The binder covers a surface made of short strands, loops and helical segments on a MIP18 family-like domain-containing protein from Parvarchaeum. Aromatic and aliphatic side chains lie there among several acidic ones and a lysine.

Target sequence: MEIKVKEEDVIKGLKQCYDPEIPANIYDLGLVYKIEINGTEVNIVMTLTSPFCPVTDYLVEDIRGKVMDFSGATKVNIDITFDPPWTKDNMTDEARAELGI

Starting binder, a 113-residue nanobody: QVQLQESGGGLVQAGGSLRLSCAASGNSVILLGMGWYRQAPGKEREFVAAIFLSGSANYADSVKGRFTISRDNAKNTVYLQMNSLKPEDTAVYYCASLGGEYWGQGTQVTVSS

Predicted complex (target, then binder):
């Protein structure tokens, strides 16, 4: 039985992961810059709301677990970048709705 | 695996306008964020603008109100409308994926006074 990793399932997993300080999921916050799917391997490039987040490793592991659970990926690689750094202008309309703004 | 191709650069007088295009091609990669950077002679490359699949956009302070980034997701193409151009905007403009993994070859924009 072959598991085919789908973009939509990866995104569902990302939407289950929340920023430690802002009560919105990381996808709708505009933290994710790239998703690459190679078979069952997923590569993600993303940023953080702050470059000094003390729980970065915990967040990365939460993302890895959720993406694997929702998409069936067998390997998830996550690269963190701050070029460009995140700003609130990255947020989607959905994130604004979750925050009531 | 991803190729980015810019077009639309050229010479324009101060106060004029230009529209840059960046076509992305390739497979297996979803570029959620794409943007424009620029590099003037003797200076470091700087961020100009970014746009996401959602339509959310982000701008450097130096171009806010003058430049507008947009994208056509069906064509996988990003546009930069540059209005009220100043000589200080003279640079090579690069299309890039956010995070810096994929870069175009650049298109020259020259703004004469």
């Amino acid at each position: 039985m072959e598991i085919k990793v789908k973009e939509e399932d990866v995104i569902k997993g990302l939407k289950q992961c929340y920023d430690p300080e802002i009560p919105a999921n990381i996808y709708d916050l505009g933290l994710v810059y790239k998703i690459e799917i190679n078979g069952t391997e997923v590569n993600i490039v993303m940023t953080l709301t702050s470059p000094f987040c003390p729980v970065t490793d915990y967040l990365v592991e939460d993302i890895r677990g959720k993406v694997m659970d929702f998409s069936g990926a067998t390997k998830v690689n996550i690269d963190i970048t701050f070029d460009p750094p995140w700003t609130k202008d990255n947020m989607t309309d959905e994130a604004r709705a979750e925050l009531g703004i | 695996q991803v190729q980015l191709q810019e077009s639309g650069g050229g010479l324009v007088q101060a106060g004029g306008s230009l529209r840059l295009s960046c076509a992305a091609s390739g497979n297996s990669v979803i570029l959620l964020g794409m943007g424009w950077y620029r590099q003037a002679p003797g200076k470091e490359r700087e961020f100009v603008a970014a746009i996401f699949l959602s339509g959310s956009a982000n701008y450097a302070d130096s171009v806010k109100g003058r430049f507008t980034i947009s994208r056509d997701n069906a064509k996988n193409t990003v546009y930069l409308q540059m209005n009220s151009l100043k000589p200080e905007d003279t640079a090579v403009y690069y299309c890039a994926s956010l995070g810096g993994e994929y870069w175009g070859q650049g298109t020259q924009v020259t703004v004469s006074s």

All structures and binding effects described here were predicted by computation, and none was measured. Each mutant was made from the best design so far, called the baseline, and compared with it. Changes were always to the binder.

The first mutant combined V29H in CDR1 with S56A in CDR2. The starting design had no reliable bound model from which to read the old contacts. On evaluation, the mutant was predicted to bind far more tightly, and it became the baseline. Ala56 rested against target Asn90, while His29 made no lasting contact. A small nonpolar group may suit position 56, but neither change was tested alone.

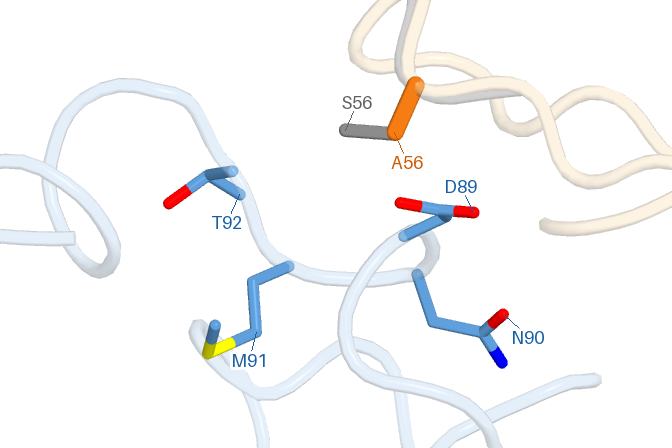
S56A beside target Asp89, Asn90, Met91 and Thr92, with the old side chain gray, the new one orange and target residues blue. The close-ups each come from a single predicted structure, whose polar contacts are dashed; the text goes by what most predictions agree on, which may be fewer bonds.

G33Y in CDR1 was paired with L98N in CDR3. Gly33 had shared a backbone hydrogen bond with target Tyr33, and Leu98 had lain against target Tyr33 and Pro84. For predicted binding, the pair was highly detrimental. The mutant could not be placed reliably. A ring at 33 may have crowded the paired backbones, and asparagine was probably a poor substitute for leucine against two rings.

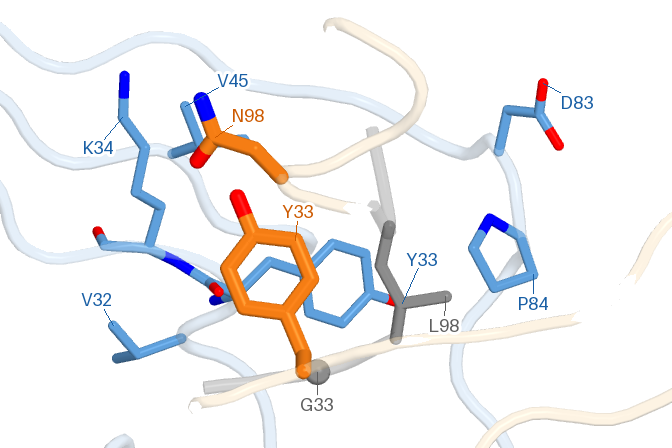
G33Y and L98N laid onto the baseline pose, near target Tyr33, Lys34 and Pro84.

A56I and E101Q replaced the alanine touching target Asn90 and the CDR3 glutamate that formed a salt bridge with target Lys34. The computed consequence for complex formation was a large loss. No dependable binding mode emerged. Branched isoleucine may have been too bulky, and glutamine lacked the charge needed for the bridge.

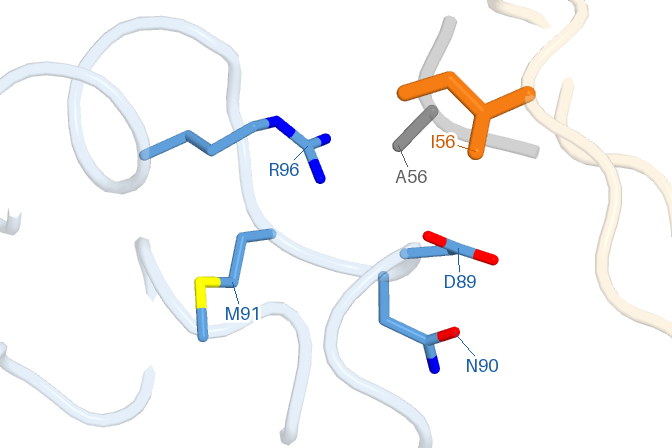
A56I with target Asp89, Asn90, Met91 and Arg96.

L32Y in CDR1 came with N58D in CDR2. Leu32 had touched target Tyr27 and Val32 through Ile35, with a backbone hydrogen bond to Tyr33; Asn58 had hydrogen-bonded to target Thr87 and Asn90. Given these changes, the mutant was expected to fall far short of the baseline. Its contacts were unresolved. Tyrosine may not have fitted, and aspartate may have been repelled by target Asp89.

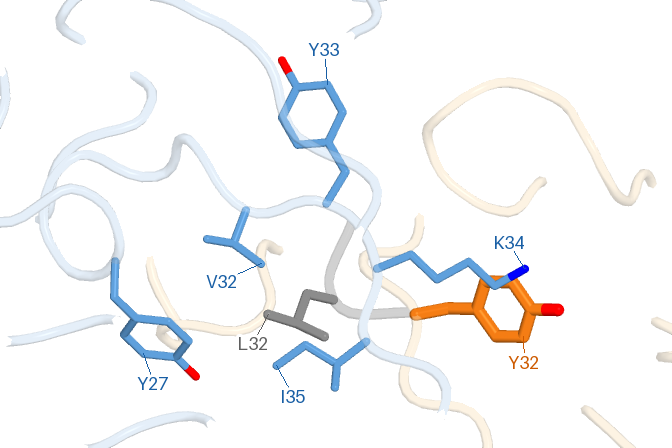
L32Y among target Tyr27, Val32, Tyr33, Lys34 and Ile35.

Next came I30V in CDR1 and S54R in CDR2. Ile30 had lain against target Lys34 and Glu36 and bonded to the backbone of Ile35, whereas Ser54 had only grazed target Thr92. In this mutant, the modelled interaction was greatly weakened. With no trustworthy pose, contacts could not explain whether the lost methyl group or the long, charged arginine mattered more.

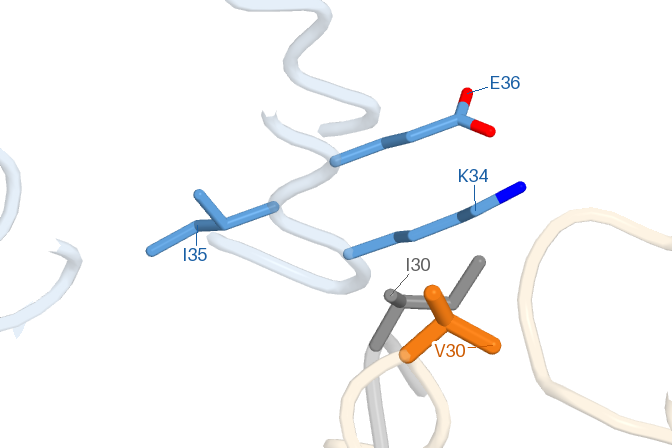
I30V alongside target Lys34, Ile35 and Glu36.

A56S and E101R restored serine beside target Asn90 and reversed the charge that had paired with target Lys34. The resulting nanobody was predicted to be a much looser binder than the baseline. It found no settled position. Repulsion between arginine and the target lysine was plausible, although the mutant also undid one of the baseline's earlier changes.

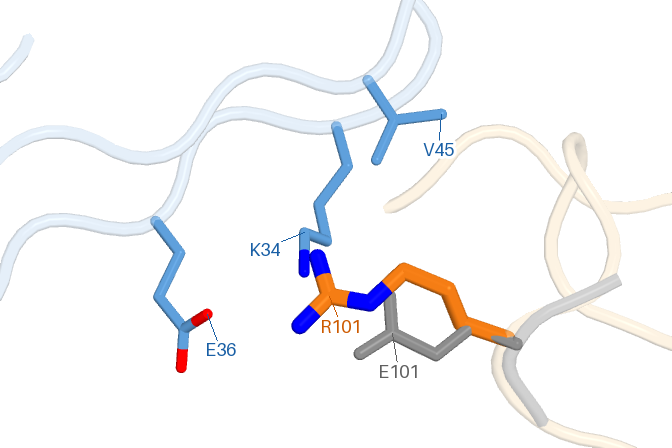
E101R laid onto the baseline pose, near target Lys34, Glu36 and Val45.

L98N and G100D both lay in CDR3, where Leu98 had contacted target Tyr33 and Pro84 and Gly100 had no consistent partner. As far as computed binding went, they were strongly detrimental. No clear complex formed in the model. Both mutants containing L98N had now fared badly, suggesting a need for nonpolar packing, though an aspartate near target Asp83 could also have hurt.

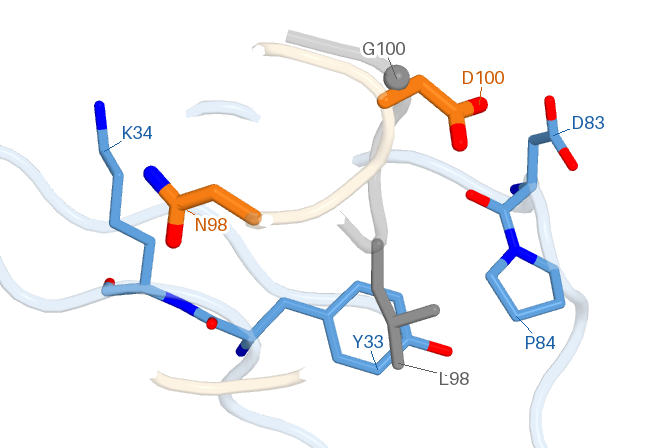
L98N and G100D laid onto the baseline pose, with target Tyr33, Lys34, Asp83 and Pro84.

L32V and G33L changed the CDR1 neighbours whose backbones bonded to target Tyr33; Leu32 had also nestled against that strand and target Tyr27. The predicted effect on complex formation was a large loss. The binding geometry was uncertain. Valine may have been too short, and leucine, like tyrosine earlier, may have found no room at 33.

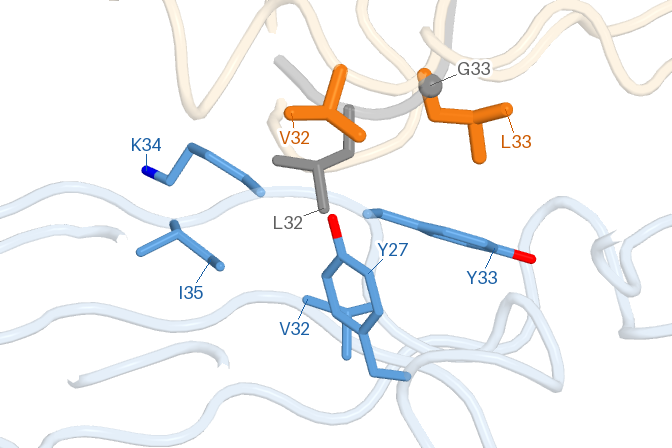
L32V and G33L laid onto the baseline pose, by target Tyr27 and Val32 through Ile35.

A57K in CDR2 accompanied G100L in CDR3. Ala57 had brushed target Asp89, and Gly100 had made no persistent contact. With these changes, the mutant was expected to surpass the baseline in binding, and both were kept. Leu100 now lay against target Asp83, while Lys57 still only brushed Asp89. Added packing was a likely reason, perhaps helped by attraction between lysine and the acidic surface. Some contacts elsewhere also shifted in this new baseline.

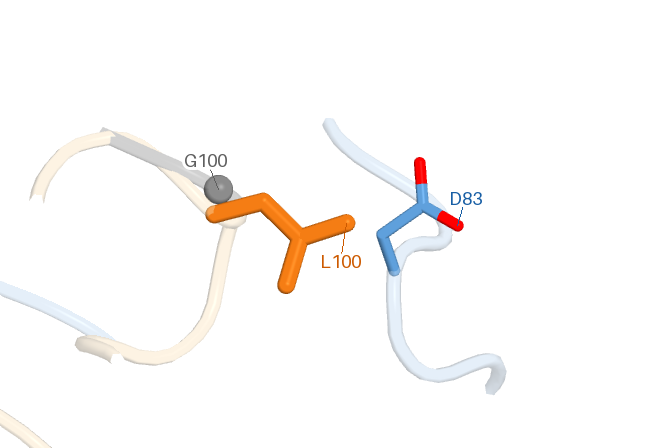
G100L next to target Asp83.

K57T and L100G then replaced the lysine skimming target Asp89 and the leucine resting on target Asp83. In this mutant, the predicted interaction was much weakened. Thr57 kept the glancing contact, but Gly100 had no stable partner. This supported a role for Leu100, although the simultaneous change at 57 could have contributed.

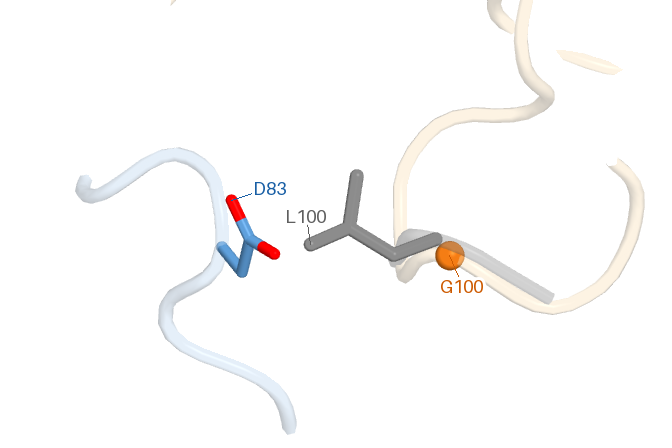
L100G next to target Asp83.

L31K in CDR1 was combined with G99F in CDR3. Leu31 had touched target Glu7 and Ile35, bonding to the latter's backbone, and Gly99 had made a backbone hydrogen bond with target Asp83. The result was a far looser predicted binder. It could not be positioned with confidence. Lysine may have suited the isoleucine poorly, and phenylalanine may have blocked CDR3's close approach.

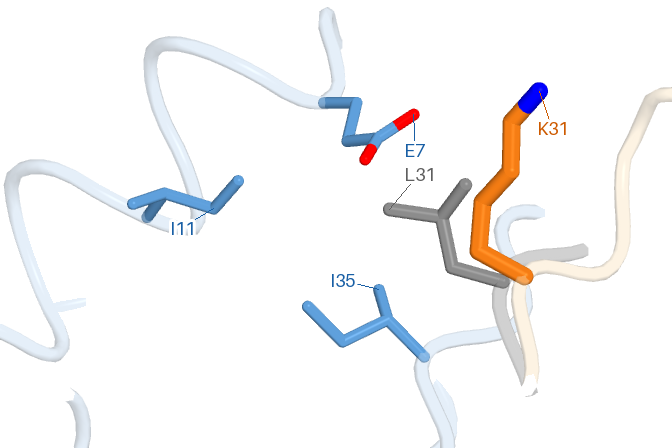
L31K near target Glu7, Ile11 and Ile35.

I30Y and L100H put rings in place of the aliphatic side chains touching target Lys34 and Glu36, and target Asp83, respectively. In terms of modelled binding, this was very detrimental. No reliable contacts could be assigned. Both a smaller and a larger residue at 30 had now accompanied losses, hinting at a close fit, though neither was tested alone.

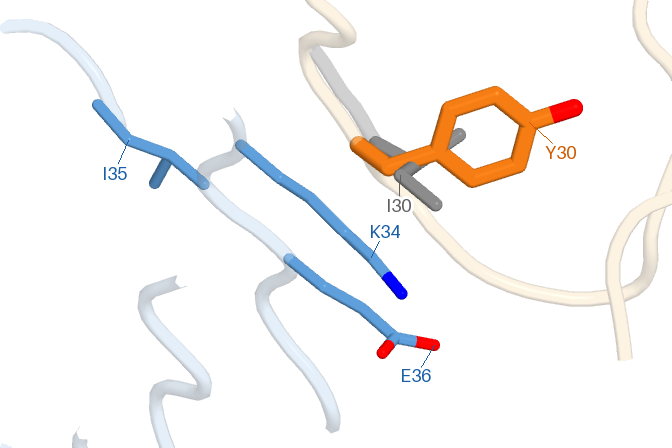
I30Y alongside target Lys34, Ile35 and Glu36.

N58Y and L98M followed. In this baseline Asn58 leaned on target Asp89, and Leu98 still met target Tyr33 and Pro84. The computed outcome for complex formation was a large loss. The pose was undetermined. Tyrosine may have been too large, or flexible methionine may have matched the target rings less well than leucine.

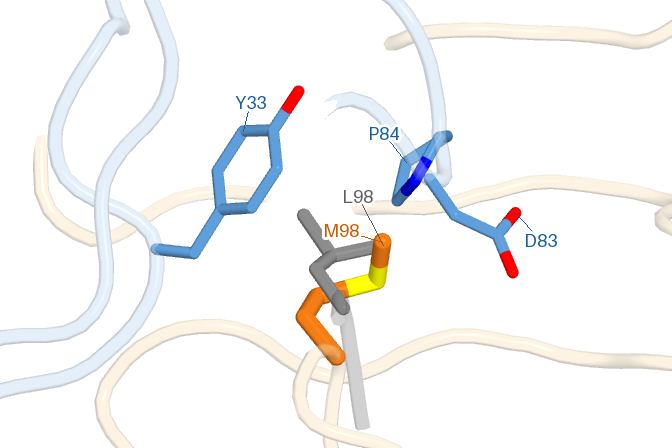
L98M with target Tyr33, Asp83 and Pro84.

L31W and G99D replaced the leucine on target Glu7 and Ile35 and the glycine bonded to target Asp83. Given this pair, binding was expected to fall far below the baseline's. Trp31 kept the old contacts and added target Ile37. Asp99 traded the backbone bond for a salt bridge with target Lys34 and contact with Val45. CDR2 gained contacts with target Tyr27 and Gly30, but binder Leu53 left target Tyr33 and binder Leu98 left target Pro84. The new contacts apparently did not compensate for those displaced.

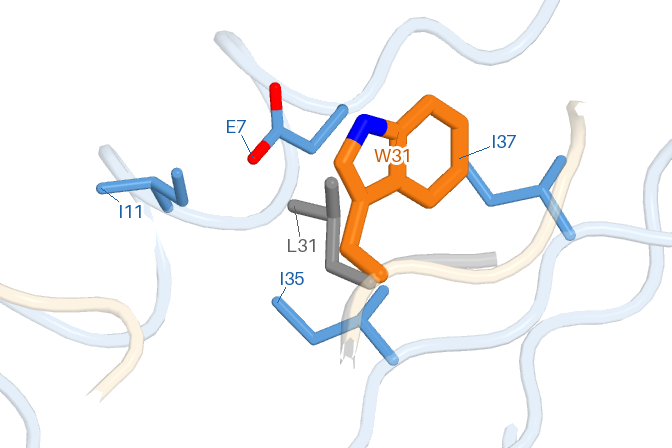
L31W near target Glu7, Ile11, Ile35 and Ile37.

H29V was paired with L98F. His29 by now touched target Ile37 and bonded to its backbone, while Leu98 sat on target Tyr33 and Pro84. In this mutant, the computed interaction was sharply weakened. No convincing complex was obtained. Phenylalanine may have overfilled the space at 98, or the return to valine may have unsettled CDR1.

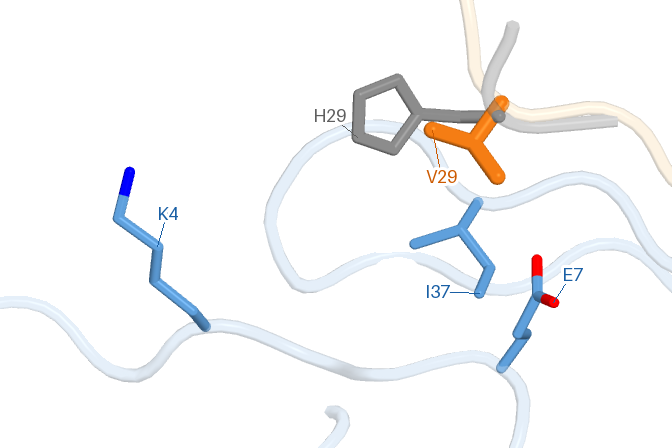
H29V near target Lys4, Glu7 and Ile37.

L32I in CDR1 came with L53K in CDR2. In this baseline Leu32 touched only target Lys34, and Leu53 lay against target Val32, Tyr33 and Ile35. The resulting nanobody was predicted to bind more tightly, and both changes were kept. Ile32 packed along target Val32 through Ile35 with a backbone bond to Tyr33, and Lys53 formed a salt bridge with target Glu7. Binder Ile30 and Tyr37 gained hydrogen bonds to the backbones of target Ile35 and Asp83, respectively. Binder His29 and Leu31 lost their backbone bonds, and Leu31 exchanged target Glu7 for Lys34. Isoleucine's preference for extended strands and the new charge pair could each explain the gain.

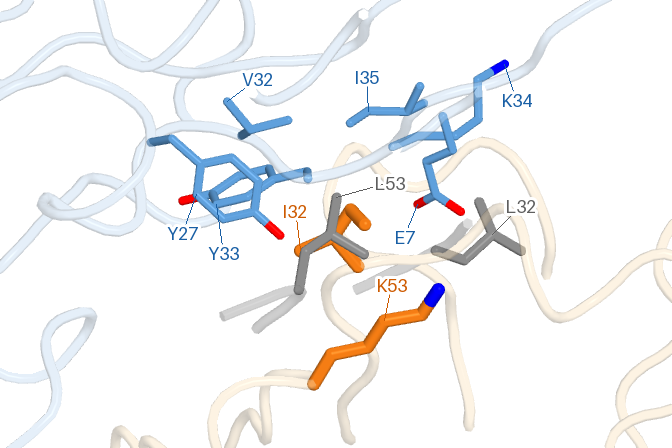
L32I and L53K with target Glu7, Tyr27 and Val32 through Ile35.

That mutant was the best design overall and was predicted to bind far better than the start, with a confidently modelled interface. It carried V29H, L32I, L53K, S56A, A57K and G100L.

Final sequence: QVQLQESGGGLVQAGGSLRLSCAASGNSHILIGMGWYRQAPGKEREFVAAIFKSGAKNYADSVKGRFTISRDNAKNTVYLQMNSLKPEDTAVYYCASLGLEYWGQGTQVTVSS

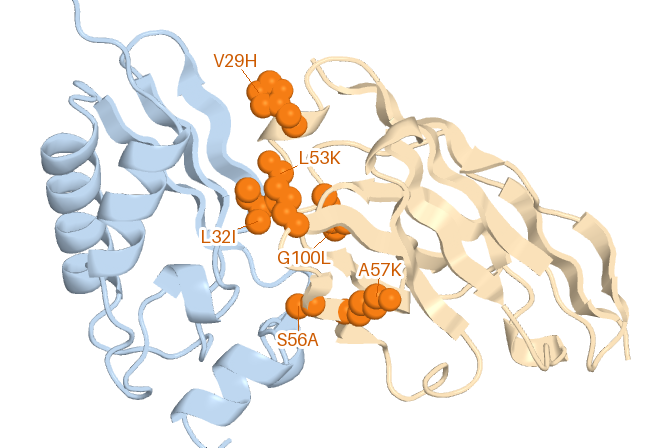
The whole final complex, with the target pale blue, the binder pale orange and side chains that differ from the start as orange spheres.

The predictions favored a binder that laid CDR1 along the target's Tyr33 to Glu36 strand, with backbone hydrogen bonds, aliphatic side chains at binder positions 30 to 32, and glycine at 33. In CDR2 they favored lysine at 53 facing target Glu7, a small alanine at 56 against target Asn90 to Thr92, and asparagine at 58 bonding to target Thr87 and Asn90. In CDR3 they favored leucine at 98 on target Tyr33 and Pro84, glycine at 99 and leucine at 100 by target Asp83, and glutamate at 101 opposite target Lys34. Binder Phe52 and framework residues Tyr37, Arg45, Phe47 and Lys64 added packing and polar contacts but were never varied.

The predictions disfavored mutants that put side chains on binder Gly33 or Gly99, rings at 30 to 32, or bulk at 56, and those that replaced Asn58 or Leu98 or removed the negative charge at 101. Because changes always came in pairs, these preferences remained inferences about individual positions.